Scientist: The target is ArsD, the arsenical resistance operon trans-acting repressor from Desulfocurvibacter africanus: MPNVIIDLYIPHASCPCSPARNDPKADRFNTLLLDLKEQRPGLAYRVFALNTHFAMFKTNLQVAAVLRDEGHDALPLIFVEGELRFKGSYPVREELEAVLNERENTGRLGA

The starting antibody Fv, numbered sequentially along each chain, is: VH: QVQLQQSGAELVRPGTSVKISCKASGYTFTGSKIGWVKQRPGHGLEWIGDILTYDGDTNYNEKFKGKATLTADTSSSTAYMQLSSLTSEDSAVYFCATNIDDEVYWGQGTTLTVSS VL: DIQMTQSSSSFSVSLGDRTTITCKASEDISNKLAWFQQKPGNAPRLLISGASSLQTGVPSRFSGSGSGKDYTLSITSLQTEDVATYYCQQYYGNVATFGGGTKLEIK

A model of the two together, with the target as the first chain:
């Protein structure tokens, strides 16, 4: 059973000590991820926020390099199976599905 | 082990200012947010605001704008809250808190008494 | 600001009983709701976040439920150590707000 992991690095997660109304684009993307998880068995995603998971931003060397070179405006960073695929904005469904379908085609035996 | 150690109790006169400290240890201070909460006897809990320790960006409850000023010093891993123009309404216990990996860690509280 | 209302300021309950504390938000807060327990002289303790996610080390007799504007904290089989004040908190808006608190006492 194939497992595809999406890792999402964002600038802020709302939490009891530091509330924030969500970005509408982030909300739309979260809904997209929930929908895709229902449609695609084996899809998983993880969310790391700077304000609650700072250590992850330091230990992921790709993330650290991007933020060093481009600053926090480079967020969100979206990885599919460890490869950075989207930076600075959330993809729409078609864009994300194209990446997911690309992974399926690469992982299958050719016809 | 995550710990937040707050400065000791304060007894001050109306119209003065006070600065409460919250020293963090046991985690990487830079990059976290430190929240501040006021508790008066019989009045429950009020969120004052928070500060991002990376760049000093603050978010305030409008009720406390002009009353509270939040700062952070990354070299000492300490967050501060200054309360100005003190009145008897500012007498309370003040807590700092942070969220690390889905847990909330609290300071022990600082009692402020404003008395003439 | 989003207002949080806890309808009861105090309950007197018997040991071993089930009790519930309710919390109502002035607008839909999308399950961005926390429950805190506070005993005199102590800082608050997070029991539940996300309306229903039990925190590590919190006894399983505590549970949270609800959605939209209406949320509930349940305590089954009340113990003496559960005597405390319980606050709900929304963290959906840019300003967090707490309910007025509900004090549990033993009959």
């Amino acid at each position: 059973m194939p497992n595809v992991i999406i890792d999402l690095y964002i600038p802020h997660a709302s939490c009891p000590c530091s509330p924030a109304r969500n970005d509408p684009k982030a909300d739309r993307f979260n809904t997209l991820l929930l929908d895709l998880k229902e449609q695609r068995p084996g899809l998983a995603y993880r969310v790391f926020a700077l304000n609650t998971h700072f250590a992850m931003f330091k230990t992921n060397l790709q993330v650290a390099a991007v933020l060093r070179d481009e600053g926090h405006d480079a967020l969100p960073l979206i990885f599919v199976e460890g490869e950075l695929r989207f930076k600075g904005s959330y993809p729409v469904r078609e864009e994300l599905e194209a990446v997911l379908n690309e992974r399926e085609n690469t992982g299958r035996l050719g016809a | 082990q995550v710990q937040l150690q707050q400065s000791g109790a304060e007894l001050v006169r109306p119209g003065t200012s006070v600065k409460i400290s919250c020293k963090a240890s046991g985690y990487t201070f830079t990059g976290s947010k430190i929240g501040w909460v006021k508790q008066r006897p019989g009045h429950g809990l009020e969120w004052i605001g928070d500060i991002l320790t990376y760049d000093g960006d603050t978010n305030y409850n409008e009720k406390f704008k002009g009353k509270a000023t939040l700062t952070a010093d990354t070299s000492s891993s300490t967050a501060y809250m200054q309360l100005s123009s003190l009145t008897s309404e500012d007498s309370a216990v003040y807590f700092c808190a942070t969220n690390i990996d889905d847990e909330v860690y609290w300071g022990q509280g600082t009692t402020l008494t404003v008395s003439s | 600001d989003i207002q949080m209302t806890q309808s009861s300021s105090s309950f007197s309950v018997s040991l071993g009983d089930r009790t519930t504390i309710t919390c109502k938000a002035s607008e839909d807060i999308s399950n961005k709701l926390a429950w805190f327990q506070q005993k005199p002289g102590n800082a608050p303790r997070l029991l539940i976040s996300g309306a229903s996610s039990l925190q590590t080390g919190v006894p399983s007799r505590f549970s949270g439920s609800g959605s939209g504007k209406d949320y509930t904290l349940s305590i089954t089989s009340l113990q003496t150590e559960d005597v405390a004040t319980y606050y709900c908190q929304q963290y959906y808006g840019n300003v967090a707000t707490f309910g007025g608190g509900t004090k549990l006492e033993i009959k």

Colleague: Every structure here is a prediction, and every statement about binding is inferred from those structures, not measured.

Scientist: With H: and L: marking the heavy and light chains, and target residues unprefixed, what does H:S32W/H:N99S/L:G93M do?

Colleague: Initially H:Ser32 grazes Asn51, H:Asn99 touches Cys15 and hydrogen-bonds to the Cys17 backbone, and L:Gly93 pairs backbones with Ala20. The design is predicted to bind more weakly than the start. No reliable pose emerges, so the contacts cannot explain why.

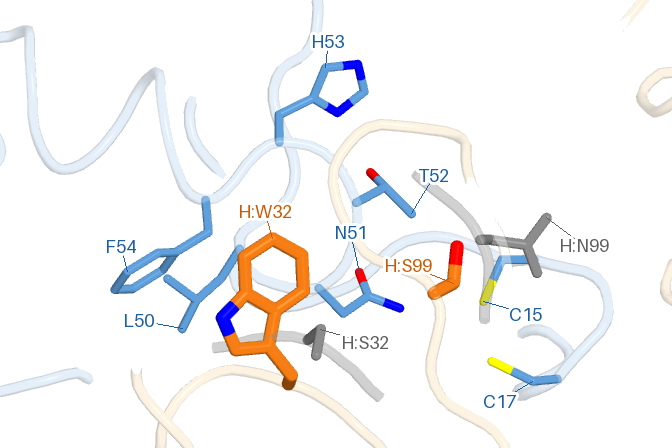
H:N99S and H:S32W near target Cys15, Cys17 and Asn51, with old side chains gray, new ones orange and target residues blue. In every panel, a dashed line is a polar contact in that particular model; the text follows the consensus of the predictions, so the two can differ.

Scientist: What about H:K33A/H:A97Y/L:Y92Q, also on the starting sequence?

Colleague: H:Lys33 hydrogen-bonds to His12 and touches Ser18 and Asn51, H:Ala97 scarcely reaches Cys17, and L:Tyr92 lies against Arg21, bonding to its backbone. This design is predicted to bind far more tightly and becomes the current lead. H:Tyr97 rests against Pro16 and Cys17 and hydrogen-bonds to the Pro16 backbone, while H:Ala33 and L:Gln92 make only faint contact. H:Asp50 gains a hydrogen bond to Ser18 and a salt bridge with Arg21. Tyrosine may fill a gap while removing lysine frees the nearby aspartate, though their contributions cannot be separated.

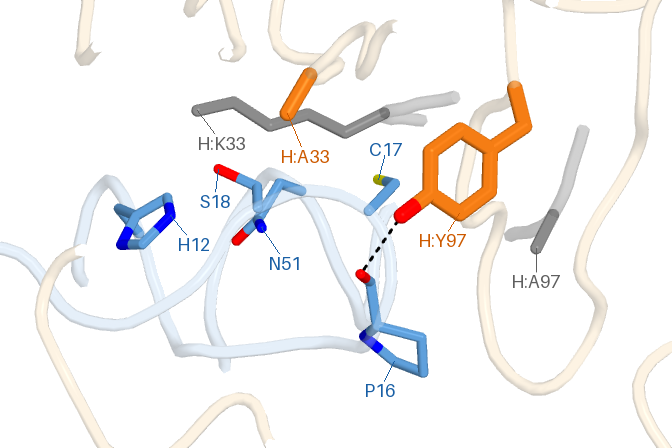
H:K33A and H:A97Y with target His12, Pro16, Cys17 and Ser18.

Scientist: Carrying those three forward, how does L:Q89R/L:Y91S/L:N94S fare?

Colleague: L:Gln89 and L:Asn94 hydrogen-bond to the backbones of Pro16 and Ala20 respectively, and L:Tyr91 lines Ser14, Cys15, Pro16 and Pro19. The result is predicted to bind far more weakly. Its placement is uncertain, but losing a ring and adding a charge plausibly suit this uncharged stretch of loop poorly.

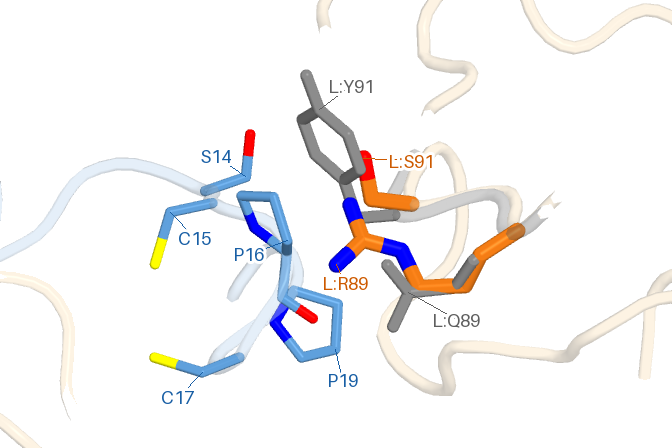
L:Y91S and L:Q89R, laid onto the earlier design's pose, beside target Ser14, Pro16 and Pro19.

Scientist: And H:L52N/H:D101Y/L:Y91L?

Colleague: H:Leu52 touches His12 and Arg21, H:Asp101 hydrogen-bonds to the backbone at Phe54 and Ala55, and L:Tyr91 lines the Pro16 loop. This combination is predicted to bind much more weakly than the current lead. Without a dependable pose, I can only suspect the loss of the aspartate's bonds or the aromatic ring.

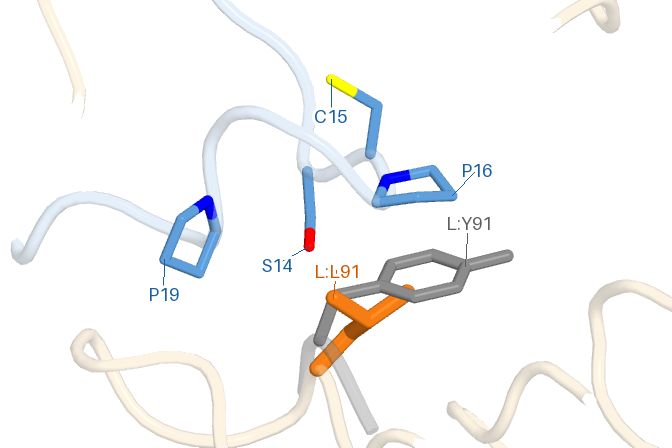
L:Y91L with target Ser14, Cys15, Pro16 and Pro19.

Scientist: What happens with H:D57W/L:N94V?

Colleague: H:Asp57 forms a salt bridge and a backbone hydrogen bond with Arg21, while L:Asn94 bonds to the Ala20 backbone. With both replaced, the antibody is predicted to bind far more weakly. H:Trp57 merely leans on Arg21, L:Val94 meets Asn22, and H:Asp50 loses Ser18. The nonpolar contacts probably compensate poorly for the disturbed polar network.

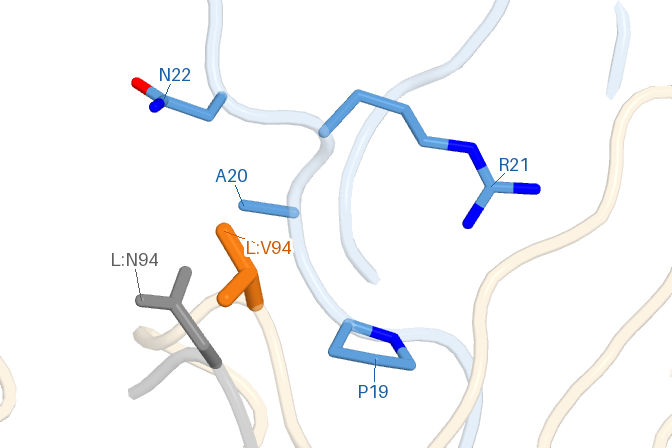
L:N94V beside target Ala20, Arg21 and Asn22.

Scientist: How about H:A33W/H:D101T?

Colleague: H:Ala33 only brushes Cys17, Ser18 and Asn51, and H:Asp101 holds the backbone at Phe54 and Ala55. The design is predicted to bind much more weakly. H:Trp33 reaches His12, Ser18, Arg21 and Asn51, but H:Leu52 loses His12 and Arg21, and H:Thr101 hardly engages. The bulky indole may displace its neighbor, while threonine seems unable to reproduce the carboxylate's bonds.

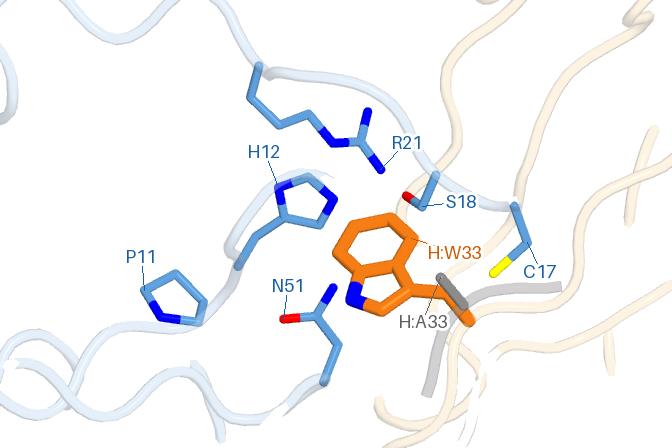
H:A33W among target His12, Ser18, Arg21 and Asn51.

Scientist: What follows from H:N59I/H:N99L?

Colleague: H:Asn59 skims Ala20 and Arg21, and H:Asn99 sits against Cys15. This pair is predicted to bind more weakly. H:Ile59 now meets Arg21 and H:Leu99 adds Thr52, but H:Trp47 loses its hydrogen bond to the Cys17 backbone. Greasy side chains may be a poor match for these partly polar surroundings.

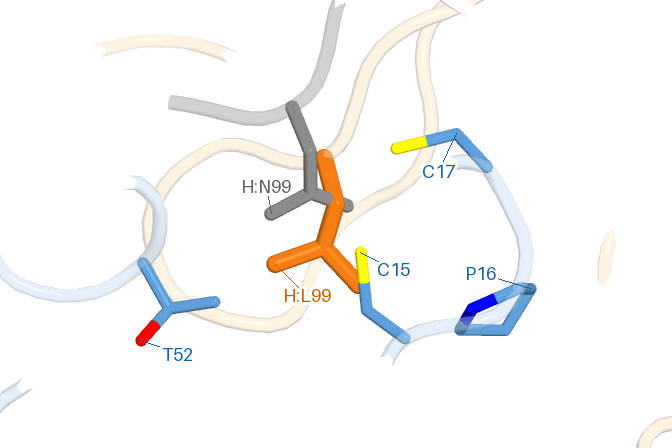
H:N99L near target Cys15, Cys17 and Thr52.

Scientist: And H:G31Y/H:I100V?

Colleague: H:Gly31 grazes Leu50 and Asn51, and H:Ile100 has no consistent target contact. The design is predicted to bind more tightly and becomes the current lead. H:Tyr31 lies against Leu50 and the helical residues Phe54, Phe57 and Lys58, and pairs backbones with Asn51. H:Val100 and H:Tyr27 also meet Phe54, H:Thr28 bonds to Lys58, and the H:Thr30 backbone bonds to His72. Covering this largely hydrophobic patch probably outweighs some hydrogen bonds lost elsewhere, although neither replacement can be credited alone.

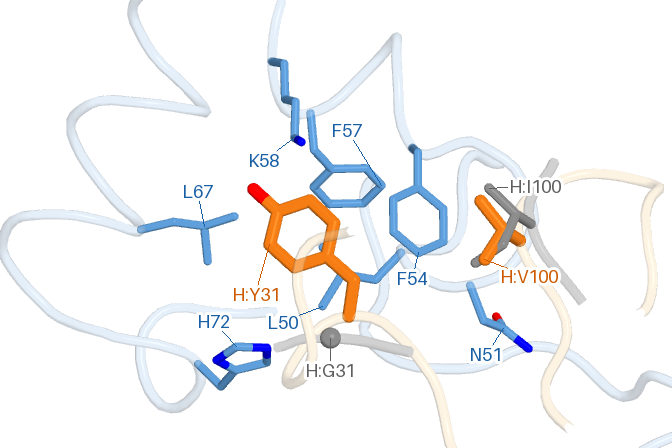
H:G31Y and H:I100V with target Leu50, Phe54, Phe57 and Lys58.

Scientist: Keeping both, what does H:Y31R/H:D50E do?

Colleague: H:Tyr31 covers that patch, while H:Asp50 bonds to Ser18 and Arg21. This version is predicted to bind far more weakly. H:Glu50 keeps both partners, but H:Arg31 loses Phe57 and Lys58, and the neighboring bonds to Lys58 and His72 vanish. A positive charge near Lys58 is plausibly a poor substitute for a ring.

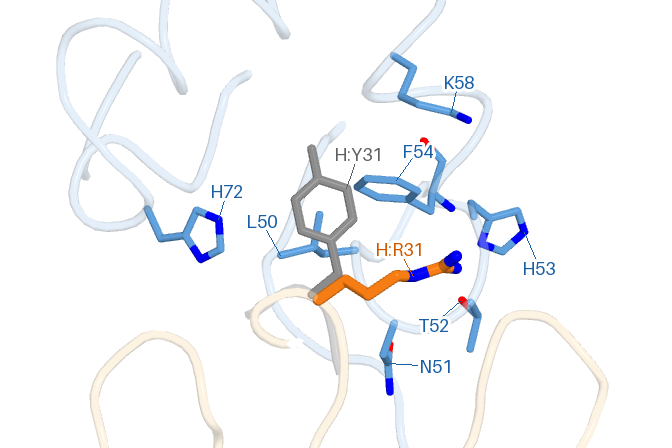
H:Y31R near target Leu50, Phe54 and Lys58.

Scientist: What about H:Y31G/H:A33F/H:N99E?

Colleague: H:Tyr31 spans the Phe54 patch, H:Ala33 brushes Cys17 and Ser18, and H:Asn99 touches Cys15. Against the current lead, this is predicted to bind much more weakly. H:Gly31 retains only glancing contacts, H:Phe33 meets His12, Cys15 and Ser18, and H:Glu99 stays on Cys15. Uncovering the patch is a likely cost, perhaps compounded by crowding at the loop.

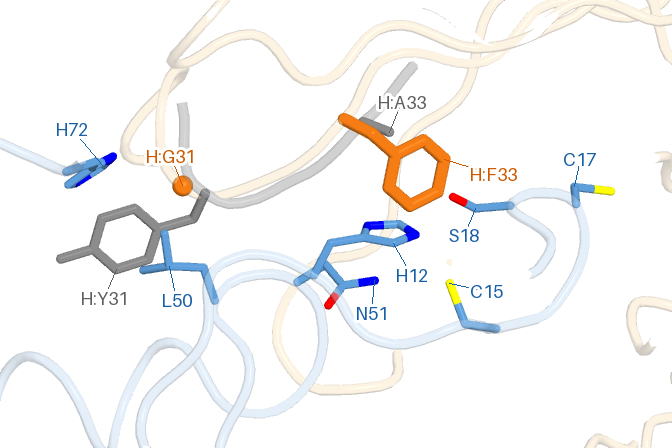
H:Y31G and H:A33F with target His12, Ser18, Leu50 and Asn51.

Scientist: How does H:T28A/H:Y54L/H:D101L compare?

Colleague: H:Thr28 bonds to Lys58, H:Tyr54 touches Pro11 and His72, and H:Asp101 now bonds to the backbone at Asn51, His53 and Phe54. The design is predicted to bind far more weakly. H:Ala28 touches Phe54, H:Leu54 keeps only His72, and H:Leu101 meets His53 and pairs backbones with Thr52. None of the new side chains can hydrogen-bond, which probably matters here.

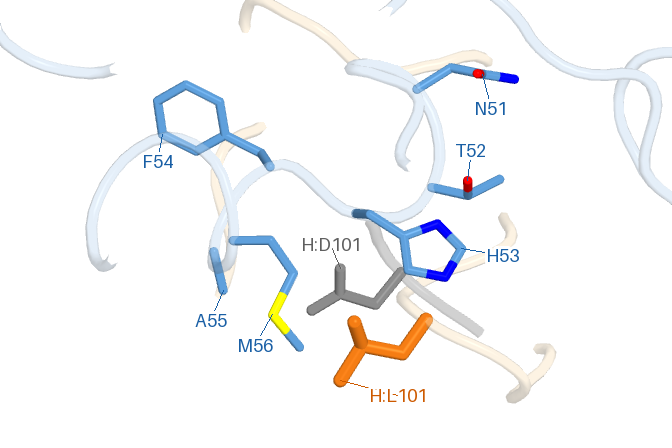
H:D101L beside target Asn51, Thr52, His53 and Phe54.

Scientist: And H:D57S/L:Y91F?

Colleague: H:Asp57 has its salt bridge with Arg21, and L:Tyr91 lines Ser14, Cys15 and Pro16. This one is predicted to bind about as tightly, and the current lead stays. L:Phe91 preserves the tyrosine's contacts, H:Ser57 keeps a backbone hydrogen bond to Arg21, and H:Asn99 gains a bond to the Asn51 backbone. That suggests the tyrosine's hydroxyl and this particular salt bridge are dispensable.

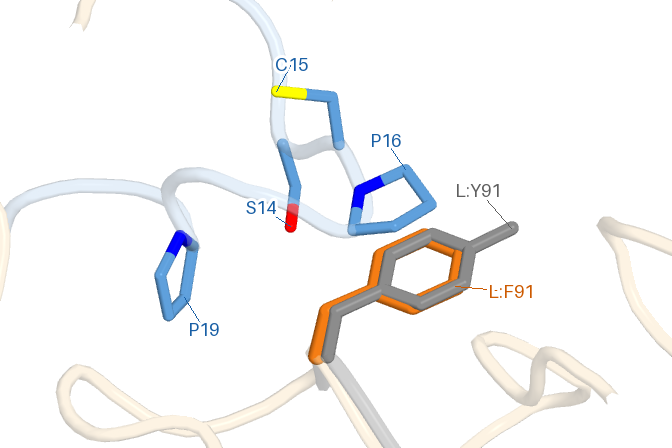
L:Y91F with target Ser14, Cys15 and Pro16.

Scientist: What comes of H:Y31D/H:S32F?

Colleague: H:Tyr31 reaches across to Phe57 and Lys58, while H:Ser32 touches Asn51 and Phe54. The altered antibody is predicted to bind more weakly. H:Asp31 touches Leu50 and Phe54 and bonds to His72, H:Phe32 finds no new partner, and H:Tyr27 and H:Val100 lose Phe54. A short, charged side chain probably covers the hydrophobic patch less well.

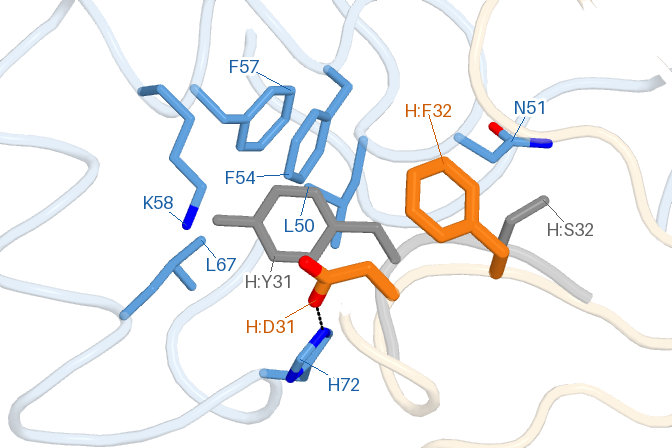
H:Y31D and H:S32F near target Asn51, Phe54 and His72.

Scientist: How about H:S32R/H:L52Y?

Colleague: H:Ser32 sits against Asn51 and Phe54, and H:Leu52 against His12 and Arg21. This design is predicted to bind far more weakly. H:Arg32 keeps the same partners, while H:Tyr52 bonds to the Pro11 backbone and touches His12 and Asn51 but leaves Arg21. H:Tyr27, H:Thr28 and H:Thr30 lose their earlier interactions, suggesting that the added bulk shifts their loop.

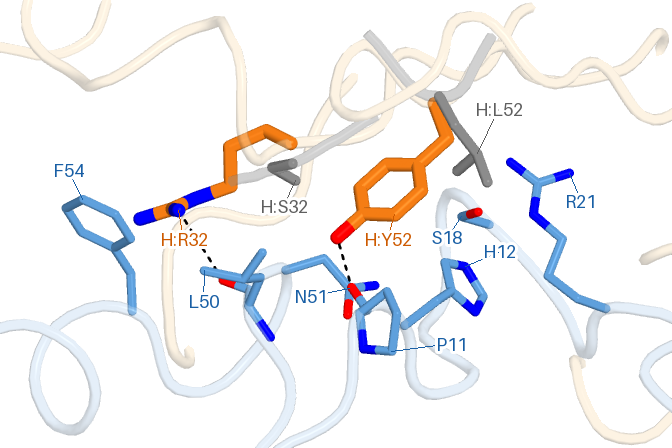
H:L52Y and H:S32R with target Pro11, His12, Asn51 and Phe54.

Scientist: What does H:Y31W/H:D50T/H:N99R give?

Colleague: H:Tyr31 covers the Phe54 patch, H:Asp50 holds Ser18 and Arg21, and H:Asn99 touches Cys15. The combination is predicted to bind more weakly. H:Trp31 keeps the tyrosine's contacts and adds Leu67, H:Arg99 adds Thr52, and H:Thr50 bonds to the Cys17 backbone but lacks the salt bridge. The cost may therefore lie at H:50 or H:99, though H:Thr28 also loses its bond to Lys58.

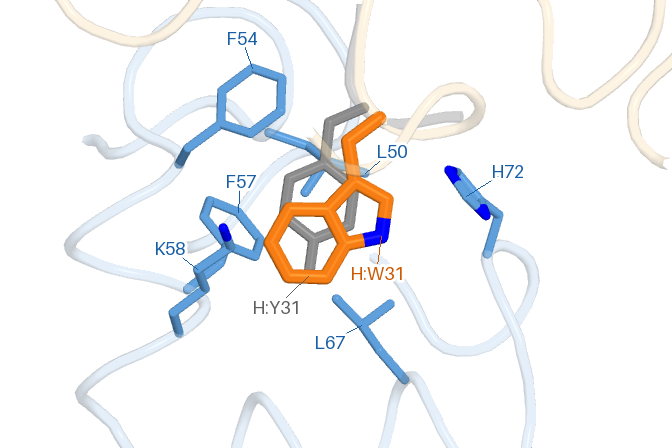
H:Y31W among target Phe54, Phe57, Lys58 and Leu67.

Scientist: And H:Y31L/H:D101E/L:Y91W?

Colleague: H:Tyr31 contacts the Phe54 patch, H:Asp101 grips the adjoining backbone, and L:Tyr91 lines Ser14 through Pro16. Together, the replacements give a design predicted to bind much more weakly. H:Leu31 reaches only Leu50 and Phe54, H:Glu101 retains only its backbone pairing with Asn51, and L:Trp91 adds Pro19 but loses a backbone hydrogen bond to Ser14. Similar chemistry apparently cannot make up for altered length and shape.

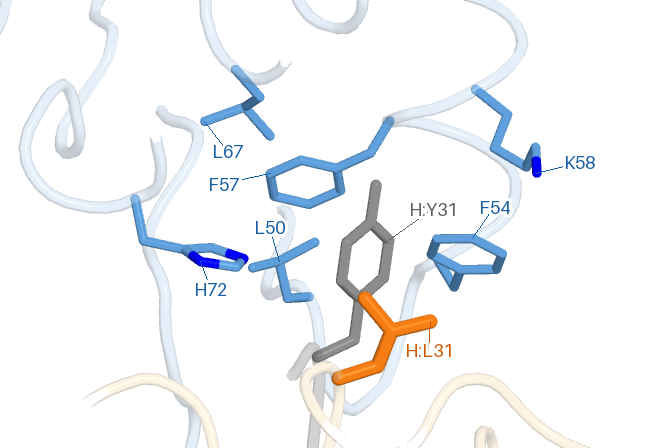
H:Y31L near target Leu50, Phe54 and Phe57.

Scientist: Which design comes out best overall?

Colleague: The one carrying H:G31Y/H:K33A/H:A97Y/H:I100V/L:Y92Q. It has a confidently modelled interface and is predicted to bind far more tightly than the start. Its sequence is: VH: QVQLQQSGAELVRPGTSVKISCKASGYTFTYSAIGWVKQRPGHGLEWIGDILTYDGDTNYNEKFKGKATLTADTSSSTAYMQLSSLTSEDSAVYFCYTNVDDEVYWGQGTTLTVSS VL: DIQMTQSSSSFSVSLGDRTTITCKASEDISNKLAWFQQKPGNAPRLLISGASSLQTGVPSRFSGSGSGKDYTLSITSLQTEDVATYYCQQYQGNVATFGGGTKLEIK

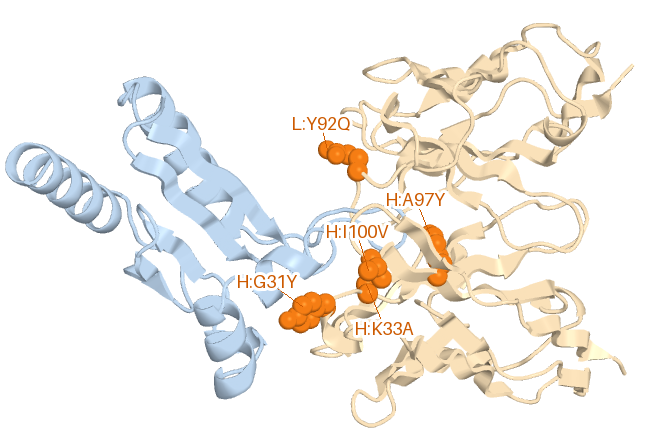
The whole final complex, with the target pale blue, the binder pale orange and side chains that differ from the start as orange spheres.

Scientist: So what does this target want from a binder?

Colleague: The predictions favor holding two surfaces, although the replacements come in groups, so individual preferences are inferences. Along the target loop from Ser14 to Arg21, they favor rings against Pro16: tyrosine at H:97, and tyrosine or phenylalanine at L:91. L:Gln89 bonds to that loop's backbone, H:Asp50 pairs with Ser18 and Arg21, and a small H:Ala33 appears to leave room for H:Leu52.

Around target Phe54, they favor an aromatic H:Tyr31 supported by H:Val100, with H:Thr28 bonding to Lys58 and H:Asp101 to the target backbone.

They disfavor designs with bulk at H:32 or H:33, no ring at H:31 or L:91, or replacements of H:Asp50, H:Asn99 or H:Asp101. A larger side chain often touches more of the target yet accompanies weaker predicted binding, so check what its neighbors lose.